Designing an antibody Fv against Flavobterium TonB

The target is the energy transducer TonB from Flavobacterium, or possibly one domain of it. The binder, an antibody Fv, sits on a site made of strands, adjoining loops and a few helical residues.

Target sequence: MPSWINWGNVIVAFTALDKLPEFPGGMQKLYNYIGNTFEKPEIDGLSTIKINVSFVIEKDGSMTDIQVRRDPGYGLRKEAIRVLKSLITKWTPGMVNSKPVRTSYNLPITVQMN

Starting Fv: VH: EVKLEESGGGLVQPGGSMKLSCATSGFIFSLSLMDWVRQSPEKGLEWVAEISNDPDDPATYYAESVKGRFTISRDDSKRRVYLQMNTLRAEDTGIYYCTGSESGDIAFPYWGQGTLVTVSA VL: DVVMTQTPLSLPVSLGNQASISCRSSQSLVDENGNIYLHWYLQKPGQSPKLLIYKGSNRYSGVPDRFSGSGSGTDFTLKISRVEAEDLGVYFCSQDFGRTDTFGSGTKLEIK

The two are predicted to dock like this:
Amino acid sequence: MPSWINWGNVIVAFTALDKLPEFPGGMQKLYNYIGNTFEKPEIDGLSTIKINVSFVIEKDGSMTDIQVRRDPGYGLRKEAIRVLKSLITKWTPGMVNSKPVRTSYNLPITVQMN
Amino acid sequence: EVKLEESGGGLVQPGGSMKLSCATSGFIFSLSLMDWVRQSPEKGLEWVAEISNDPDDPATYYAESVKGRFTISRDDSKRRVYLQMNTLRAEDTGIYYCTGSESGDIAFPYWGQGTLVTVSA
Amino acid sequence: DVVMTQTPLSLPVSLGNQASISCRSSQSLVDENGNIYLHWYLQKPGQSPKLLIYKGSNRYSGVPDRFSGSGSGTDFTLKISRVEAEDLGVYFCSQDFGRTDTFGSGTKLEIK
Repeated sequence: MPSWINWGNVIVAFTALDKLPEFPGGMQKLYNYIGNTFEKPEIDGLSTIKINVSFVIEKDGSMTDIQVRRDPGYGLRKEAIRVLKSLITKWTPGMVNSKPVRTSYNLPITVQMN
Repeated sequence: EVKLEESGGGLVQPGGSMKLSCATSGFIFSLSLMDWVRQSPEKGLEWVAEISNDPDDPATYYAESVKGRFTISRDDSKRRVYLQMNTLRAEDTGIYYCTGSESGDIAFPYWGQGTLVTVSA
Repeated sequence: DVVMTQTPLSLPVSLGNQASISCRSSQSLVDENGNIYLHWYLQKPGQSPKLLIYKGSNRYSGVPDRFSGSGSGTDFTLKISRVEAEDLGVYFCSQDFGRTDTFGSGTKLEIK
């Protein structure tokens, strides 16, 4: 891609990126934060519940437009959003020609209930 | 014995409005995600909208092509889902299916028979 | 959006033979924990789609065991081990990883 192309407000597909967005300290640091902050509901029996979170990683590394499709219920959607909004750390954004662009990111969260 | 029955489709002019309804039975509606999916010869199957099963503050999500024009809603006491469609365009023409799922991990297990929406000048 | 590419678009088959349908995605549909966000549907003429396989390989309730799903990453396959007349129709793959669902264009399974 020519270096003068201004991507503006377009959400850039992963296949067009020169560098993928990265969470500082790696994804394990993000998942540790989530695990330490996430308030689990009480659900009878042994179960694992998946929460599929997505958001836009902005050019400045902030997370916006946080969505939970296929909400499993039990208040898990609201809790996932609360936890991600509480995060101060910004991402290193995705890049095209060494310039930050907006990308969407899918973040699966697995909750172990016992 | 799961049943989903769409109604409210028909012929409408571009720029017009239409409200679809989906009557449901045979599954636990209050625990269910509800979606609308449409089908046309040109675009095939397209997801349109989703409403979560949160009784106090359901989340709604929309395909970009309908955002701002369509509104999904639900009435748990009647076990119904609705799709209000405003500012209709020719590309909104298709068969609209109501879909439901008691678990987010099982994609779209429940489908109605669909209702045809034709947007034509 | 994640583009779903199905091949072939039309698949003539003799009854009793195996059929194999491919679905490829423009992005991985497998998360870091191995969860798969790829599903398969069958639509018979005049009917709505019916779920066959969810999460890559799980047969939905009532689906015969001659249907199997496999694959990972961006490359997925639906197999029908012994095609019967009731299996004829259009097969769609879909994905629900992230913000939108997208569907393949379909593969029509028909008598040779």

Binder residues carry H: for the heavy chain or L: for the light chain, and target residues have no prefix. Numbering runs sequentially along each chain, without an antibody numbering scheme. The site includes strand residues K50, N52, S54, P108 and T110, the loop around R69 and R70, and helical R77 and K78.

All structures and binding outcomes here come from a prediction model, not from measurement. Each step makes one or more replacements in the parent, the best design so far.

Q: Will H:L33I/L:T100S let the binder engage the target more strongly?

A: Yes, more strongly in the prediction, and this variant becomes the parent. In CDR-H1, H:L33 rests against R70, while the isoleucine reaches D71 as well. Position L:100 only grazes R69 with either side chain. Nearby, R70 trades its salt bridges with H:D35 and H:E50 for pairing with L:D96. Isoleucine's branching may fit this loop better, but neither replacement is tested alone.

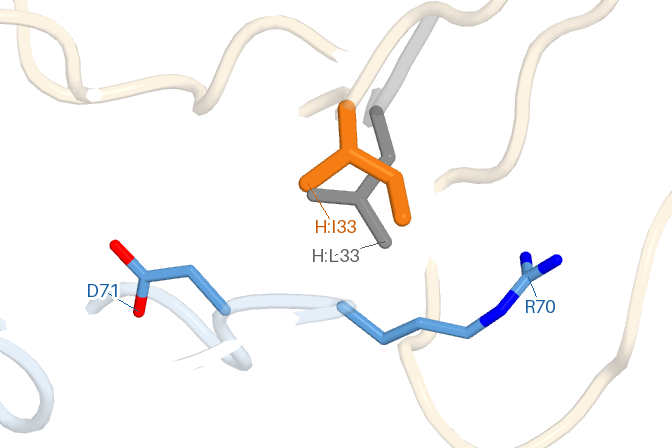
H:L33I beside R70 and D71, with the old side chain in gray, the new one in orange and target residues in blue. The close-ups each come from a single predicted structure, whose polar contacts are dashed; a bond that most other predictions lack is treated as absent in the text.

Q: How does H:S52H/L:E32Y alter the interaction with the target?

A: The predicted interaction is greatly diminished, so the parent stays. H:S52 in CDR-H2 only brushes D71 and R77, whereas histidine presses against R69 and D71 and hydrogen-bonds to the V68 backbone. In CDR-L1, tyrosine keeps the contact L:E32 has with Y31 but loses the hydrogen bond. That loss, or crowding by the histidine, may outweigh the new contacts.

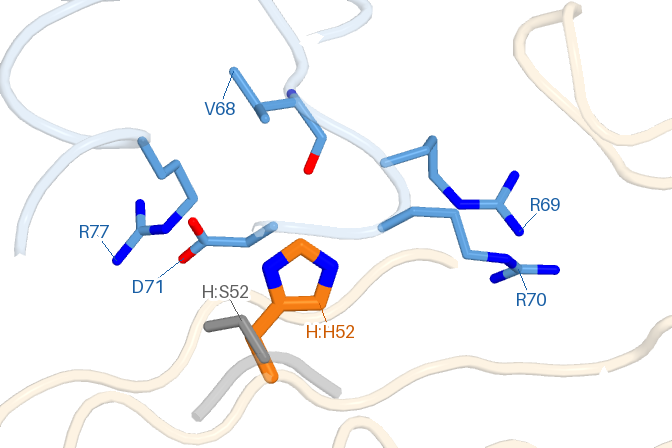
H:S52H with V68, R69, R70, D71 and R77.

Q: Could L:G98T give the binder a tighter hold on the target?

A: No, the modelled hold is much looser, and the glycine is kept. L:G98 in CDR-L3 lies lightly against S54, R69 and N106. With threonine the binder docks differently, leaving this residue skimming R70 and D71. The loop may need glycine's small size or backbone freedom.

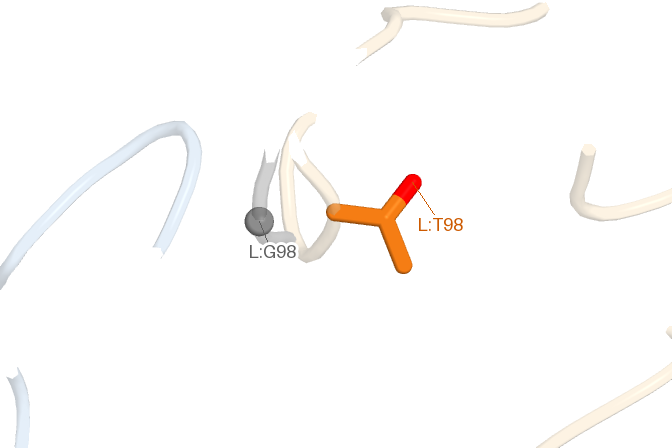
L:G98T, with the parent laid onto the new pose and no target residue near enough to draw.

Q: How does L:D96Y compare with the parent in affinity?

A: Its predicted affinity matches the parent's closely, and it is not adopted. L:D96 in CDR-L3 forms a salt bridge with R70. Tyrosine instead lies against that arginine and hydrogen-bonds to it through its own backbone, which may make up for the lost charge.

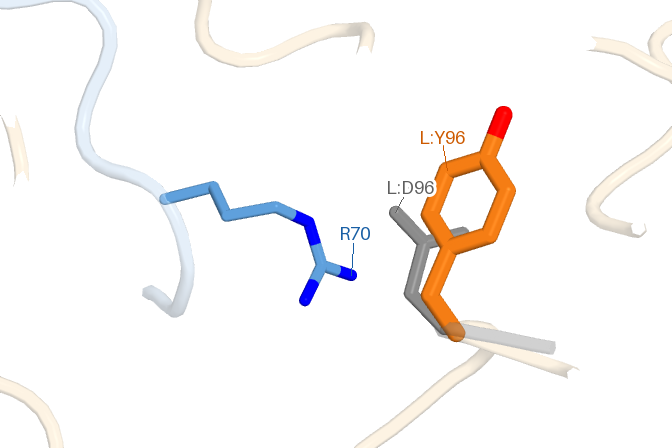
L:D96Y beside R70.

Q: Any binding penalty from H:N53A/H:A59I?

A: Yes, a large predicted penalty, so the parent stands. H:N53 has slight contact with D71 and G73, and alanine there has no lasting contact. H:I59 leans on R77 just as H:A59 does. Elsewhere in CDR-H2, H:D54 loses its salt bridges to R77 and K78, and the H:D57 backbone loses its hydrogen bond to R77. Either replacement may shift this acidic loop away from the basic helix residues.

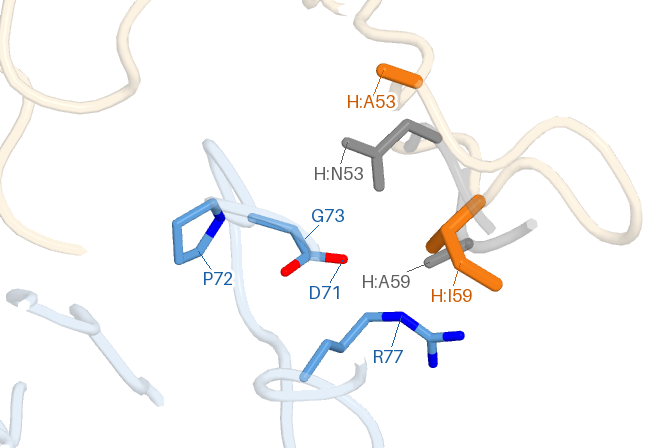
H:N53A/H:A59I with D71, P72, G73 and R77.

Q: Tighter or looser binding after L:Y37R?

A: Much looser, as computed, and the tyrosine stays. L:Y37 in CDR-L1 hydrogen-bonds to N52. The variant takes a different pose, in which the arginine touches and hydrogen-bonds to Q67 but lies close to the like charge of R69. Another positive charge probably suits this basic surface poorly.

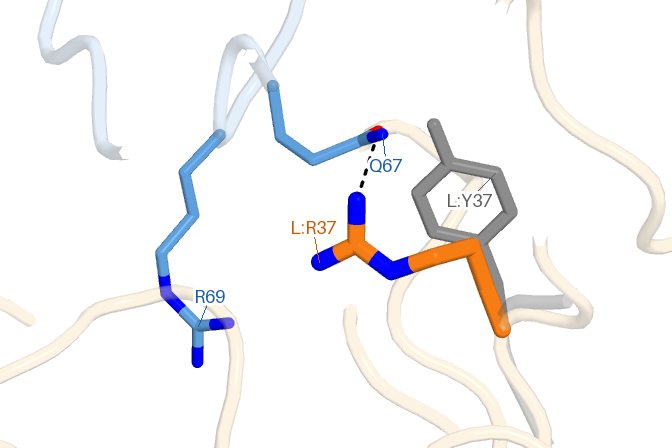
L:Y37R with Q67 and R69, the parent laid onto the new pose.

Q: Will H:D54I/L:R99G let the binder engage the target more strongly?

A: No, far less strongly in the model, and neither replacement is kept. H:D54 pairs with R77 and K78. L:R99 in CDR-L3 forms a salt bridge with D65, lies along S54 and Q67, and hydrogen-bonds to S54 and the D65 backbone, while its own backbone bonds to R69. In the variant's altered pose, the isoleucine meets P108 and the glycine hardly reaches R70 and D71. Losing either charged anchor could explain the move.

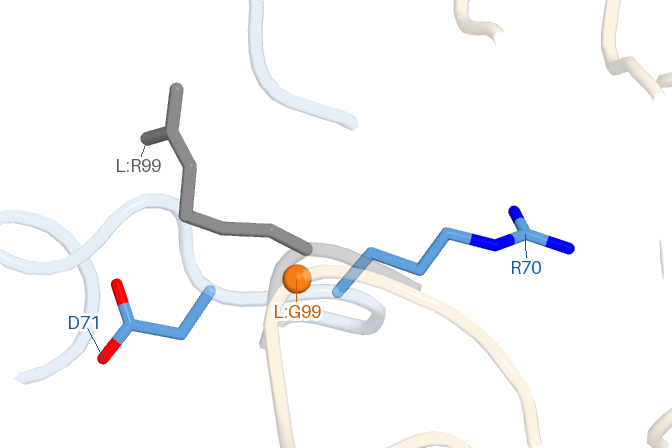
L:R99G with R70 and D71, the parent laid onto the new pose.

Q: How does L:R99Q/L:D101W alter the interaction?

A: The computed interaction is sharply diminished, and the parent is unchanged. The L:R99 network around D65 disappears, as do the salt bridges from L:D101 to R69 and R70. The binder repositions, with glutamine just brushing R70, D71 and P72, and tryptophan grazing R70. CDR-L3 probably needs its complementary charges, though their effects are not separated here.

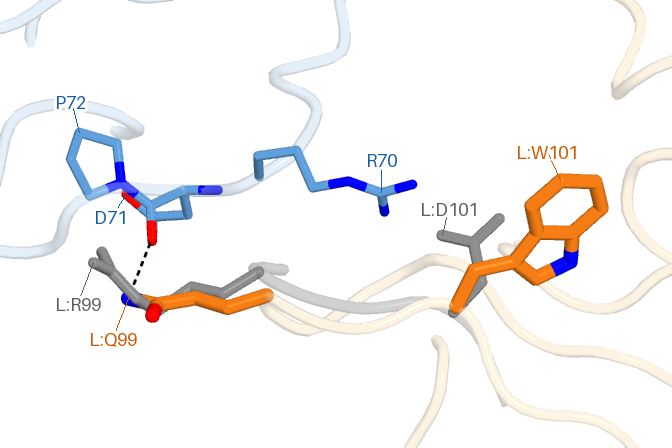
L:R99Q/L:D101W with R70, D71 and P72, the parent laid onto the new pose.

Q: Could L:N35E/L:R99H give the binder a tighter hold?

A: No, a much looser hold is predicted, and the pair is dropped. L:N35 touches K50, and glutamate adds a salt bridge to it. Histidine at L:99 hydrogen-bonds to S54, D65, Q67 and the F55 backbone, but lacks arginine's salt bridge to D65. The links from H:D54 to K78, L:E32 to Y31 and L:Y37 to N52 also lose their polar bonding, although H:E50 regains its pairing with R70. The new contacts apparently cannot offset these losses.

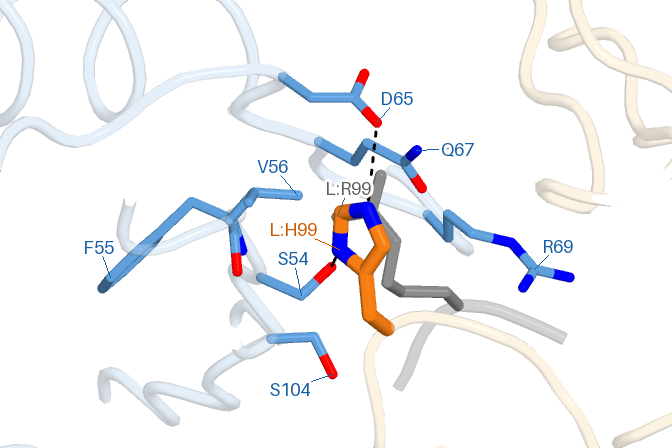
L:R99H with S54, F55, V56, D65, Q67, R69 and S104.

Q: How does the affinity of L:N35S/L:D101T compare with the parent's?

A: It falls short in the prediction and is set aside. Serine hydrogen-bonds to K50, where L:N35 simply rests against it. Threonine exchanges the L:D101 salt bridges to R69 and R70 for a hydrogen bond to R69. R70 switches from L:D96 to H:D35 and H:E50, and the L:R99 backbone loses its bond to R69. A neutral hydroxyl is plausibly a poorer partner for these arginines, though the serine may share the blame.

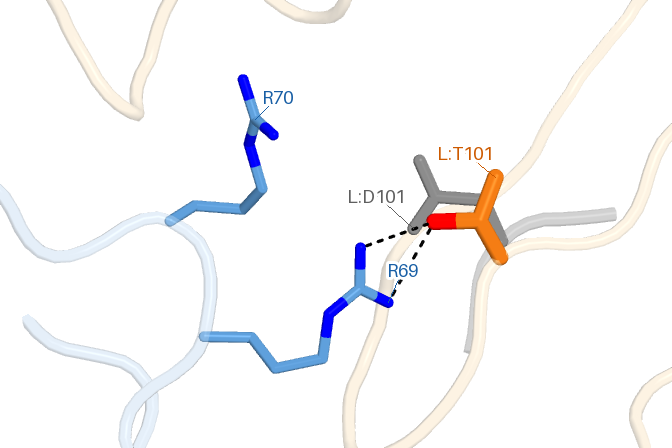
L:D101T beside R69 and R70.

Q: Any binding penalty from L:R99Y?

A: Yes, the modelled penalty is large, and arginine is retained. The parent's L:R99 engages S54, D65, Q67 and R69, but the variant cannot be placed reliably, so its contacts are unknown. This lone replacement suggests that losing the long, positive side chain also hurts the paired variants at L:99.

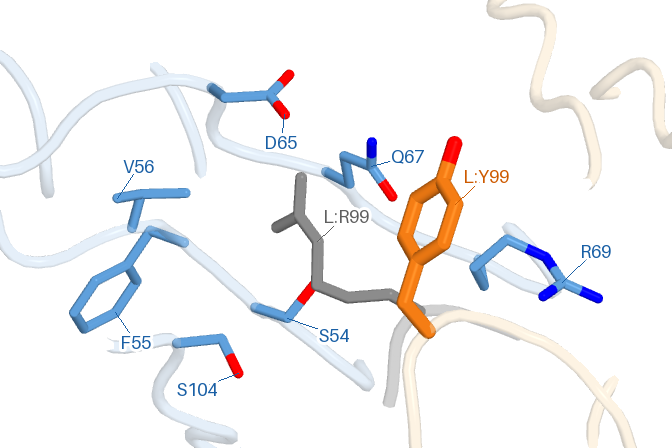
L:R99Y laid onto the parent's pose, with S54, F55, V56, D65, Q67, R69 and S104.

Q: Tighter or looser binding after H:L31K?

A: Tighter, as predicted, and this variant becomes the parent. Neither leucine nor lysine at this CDR-H1 position keeps steady contact with the target. R70 leaves L:D96 and pairs with H:D35 and H:E50. The same switch accompanies L:N35S/L:D101T, so the contacts do not explain the gain.

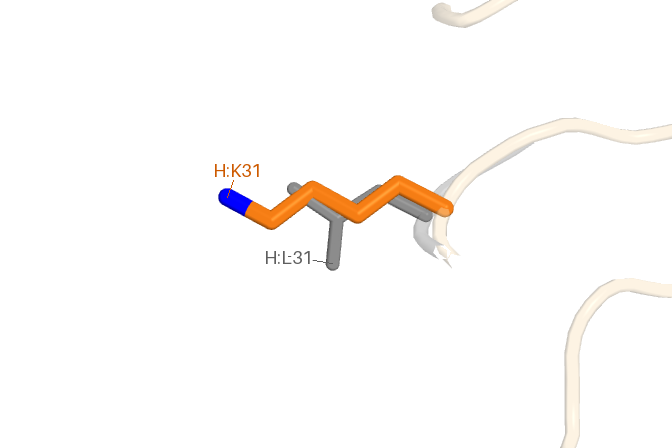
H:L31K, with no target residue near enough to draw.

Q: Will L:N33V/L:Y60F let the binder engage the target more strongly?

A: No, about as strongly in the model, so the parent stays. L:N33 in CDR-L1 hydrogen-bonds to T110, which the nonpolar valine only grazes. Position L:60 has no lasting contact before or after. H:D105 loses its salt bridge to K50 while L:D96 regains R70, suggesting that the lost bonds are dispensable or compensated.

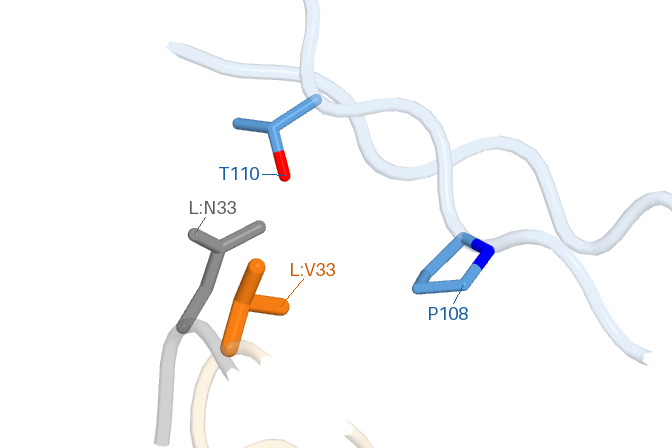
L:N33V beside P108 and T110.

Q: How does H:I28F/L:N33V alter the interaction?

A: It leaves the predicted interaction essentially unaltered and is not carried forward. Neither side chain at H:28 engages the target steadily. Valine again gives up the bond to T110, this time settling against P108. That hydrogen bond therefore seems to matter little.

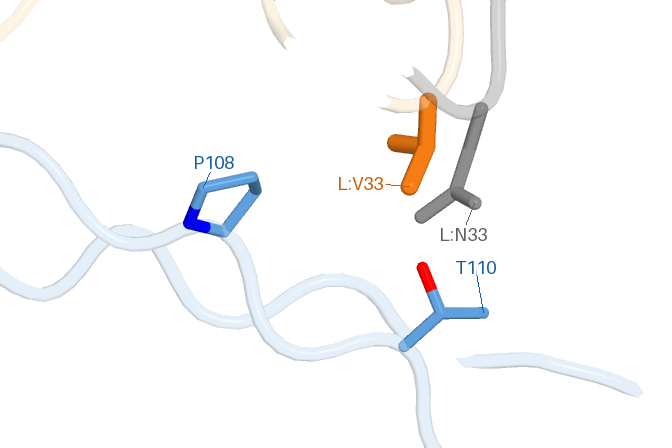
L:N33V with P108 and T110.

Q: Could H:A107I give the binder a tighter hold?

A: No, the computed hold stays similar, and alanine is kept. H:A107 in CDR-H3 hydrogen-bonds to R70 through its backbone, whereas isoleucine lies against R70. That arginine swaps H:D35 for L:D96, and the bonds from H:D105 to K50 and L:N33 to T110 disappear. The added packing may balance these losses.

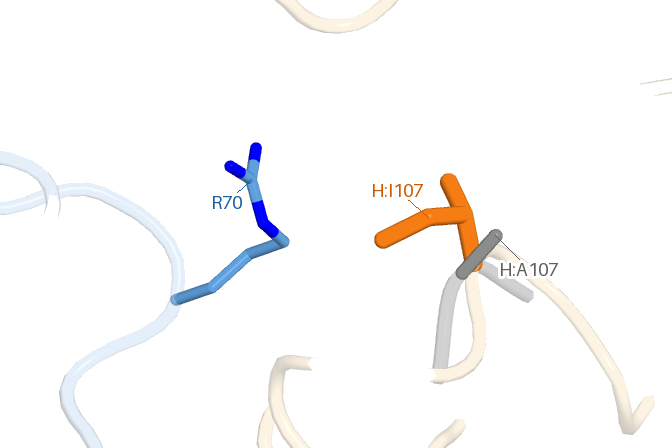
H:A107I beside R70.

The best design overall carries H:L31K/H:L33I/L:T100S. It is predicted to bind far better than the starting Fv, with a confidently modelled interface.

Final Fv: VH: EVKLEESGGGLVQPGGSMKLSCATSGFIFSKSIMDWVRQSPEKGLEWVAEISNDPDDPATYYAESVKGRFTISRDDSKRRVYLQMNTLRAEDTGIYYCTGSESGDIAFPYWGQGTLVTVSA VL: DVVMTQTPLSLPVSLGNQASISCRSSQSLVDENGNIYLHWYLQKPGQSPKLLIYKGSNRYSGVPDRFSGSGSGTDFTLKISRVEAEDLGVYFCSQDFGRSDTFGSGTKLEIK

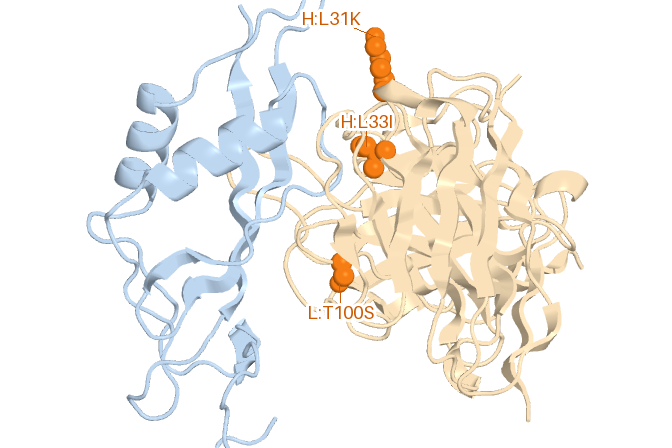
The final complex, with the target in pale blue, the binder in pale orange and side chains that differ from the start as orange spheres.

The predictions favor an acidic pocket around R69 and R70, formed by H:D35, H:E50 and L:D101 and lined by H:I33 and the aromatic H:W47, H:Y61 and H:F108. They also favor an acid at H:54 facing R77 and K78, tyrosine at L:37 for N52, glycine at L:98, and especially arginine at L:99 for D65 and S54. The evidence for H:33, H:54 and L:101 comes only from paired replacements. Lysine at H:31 helps without steady contact.

Positions L:33, L:96 and H:107 tolerate the replacements tried, with no predicted gain. The models argue against removing the CDR-L3 charges at L:99 and L:101, putting arginine at L:37, enlarging L:98 and, less certainly, adding bulk at H:52 or H:59.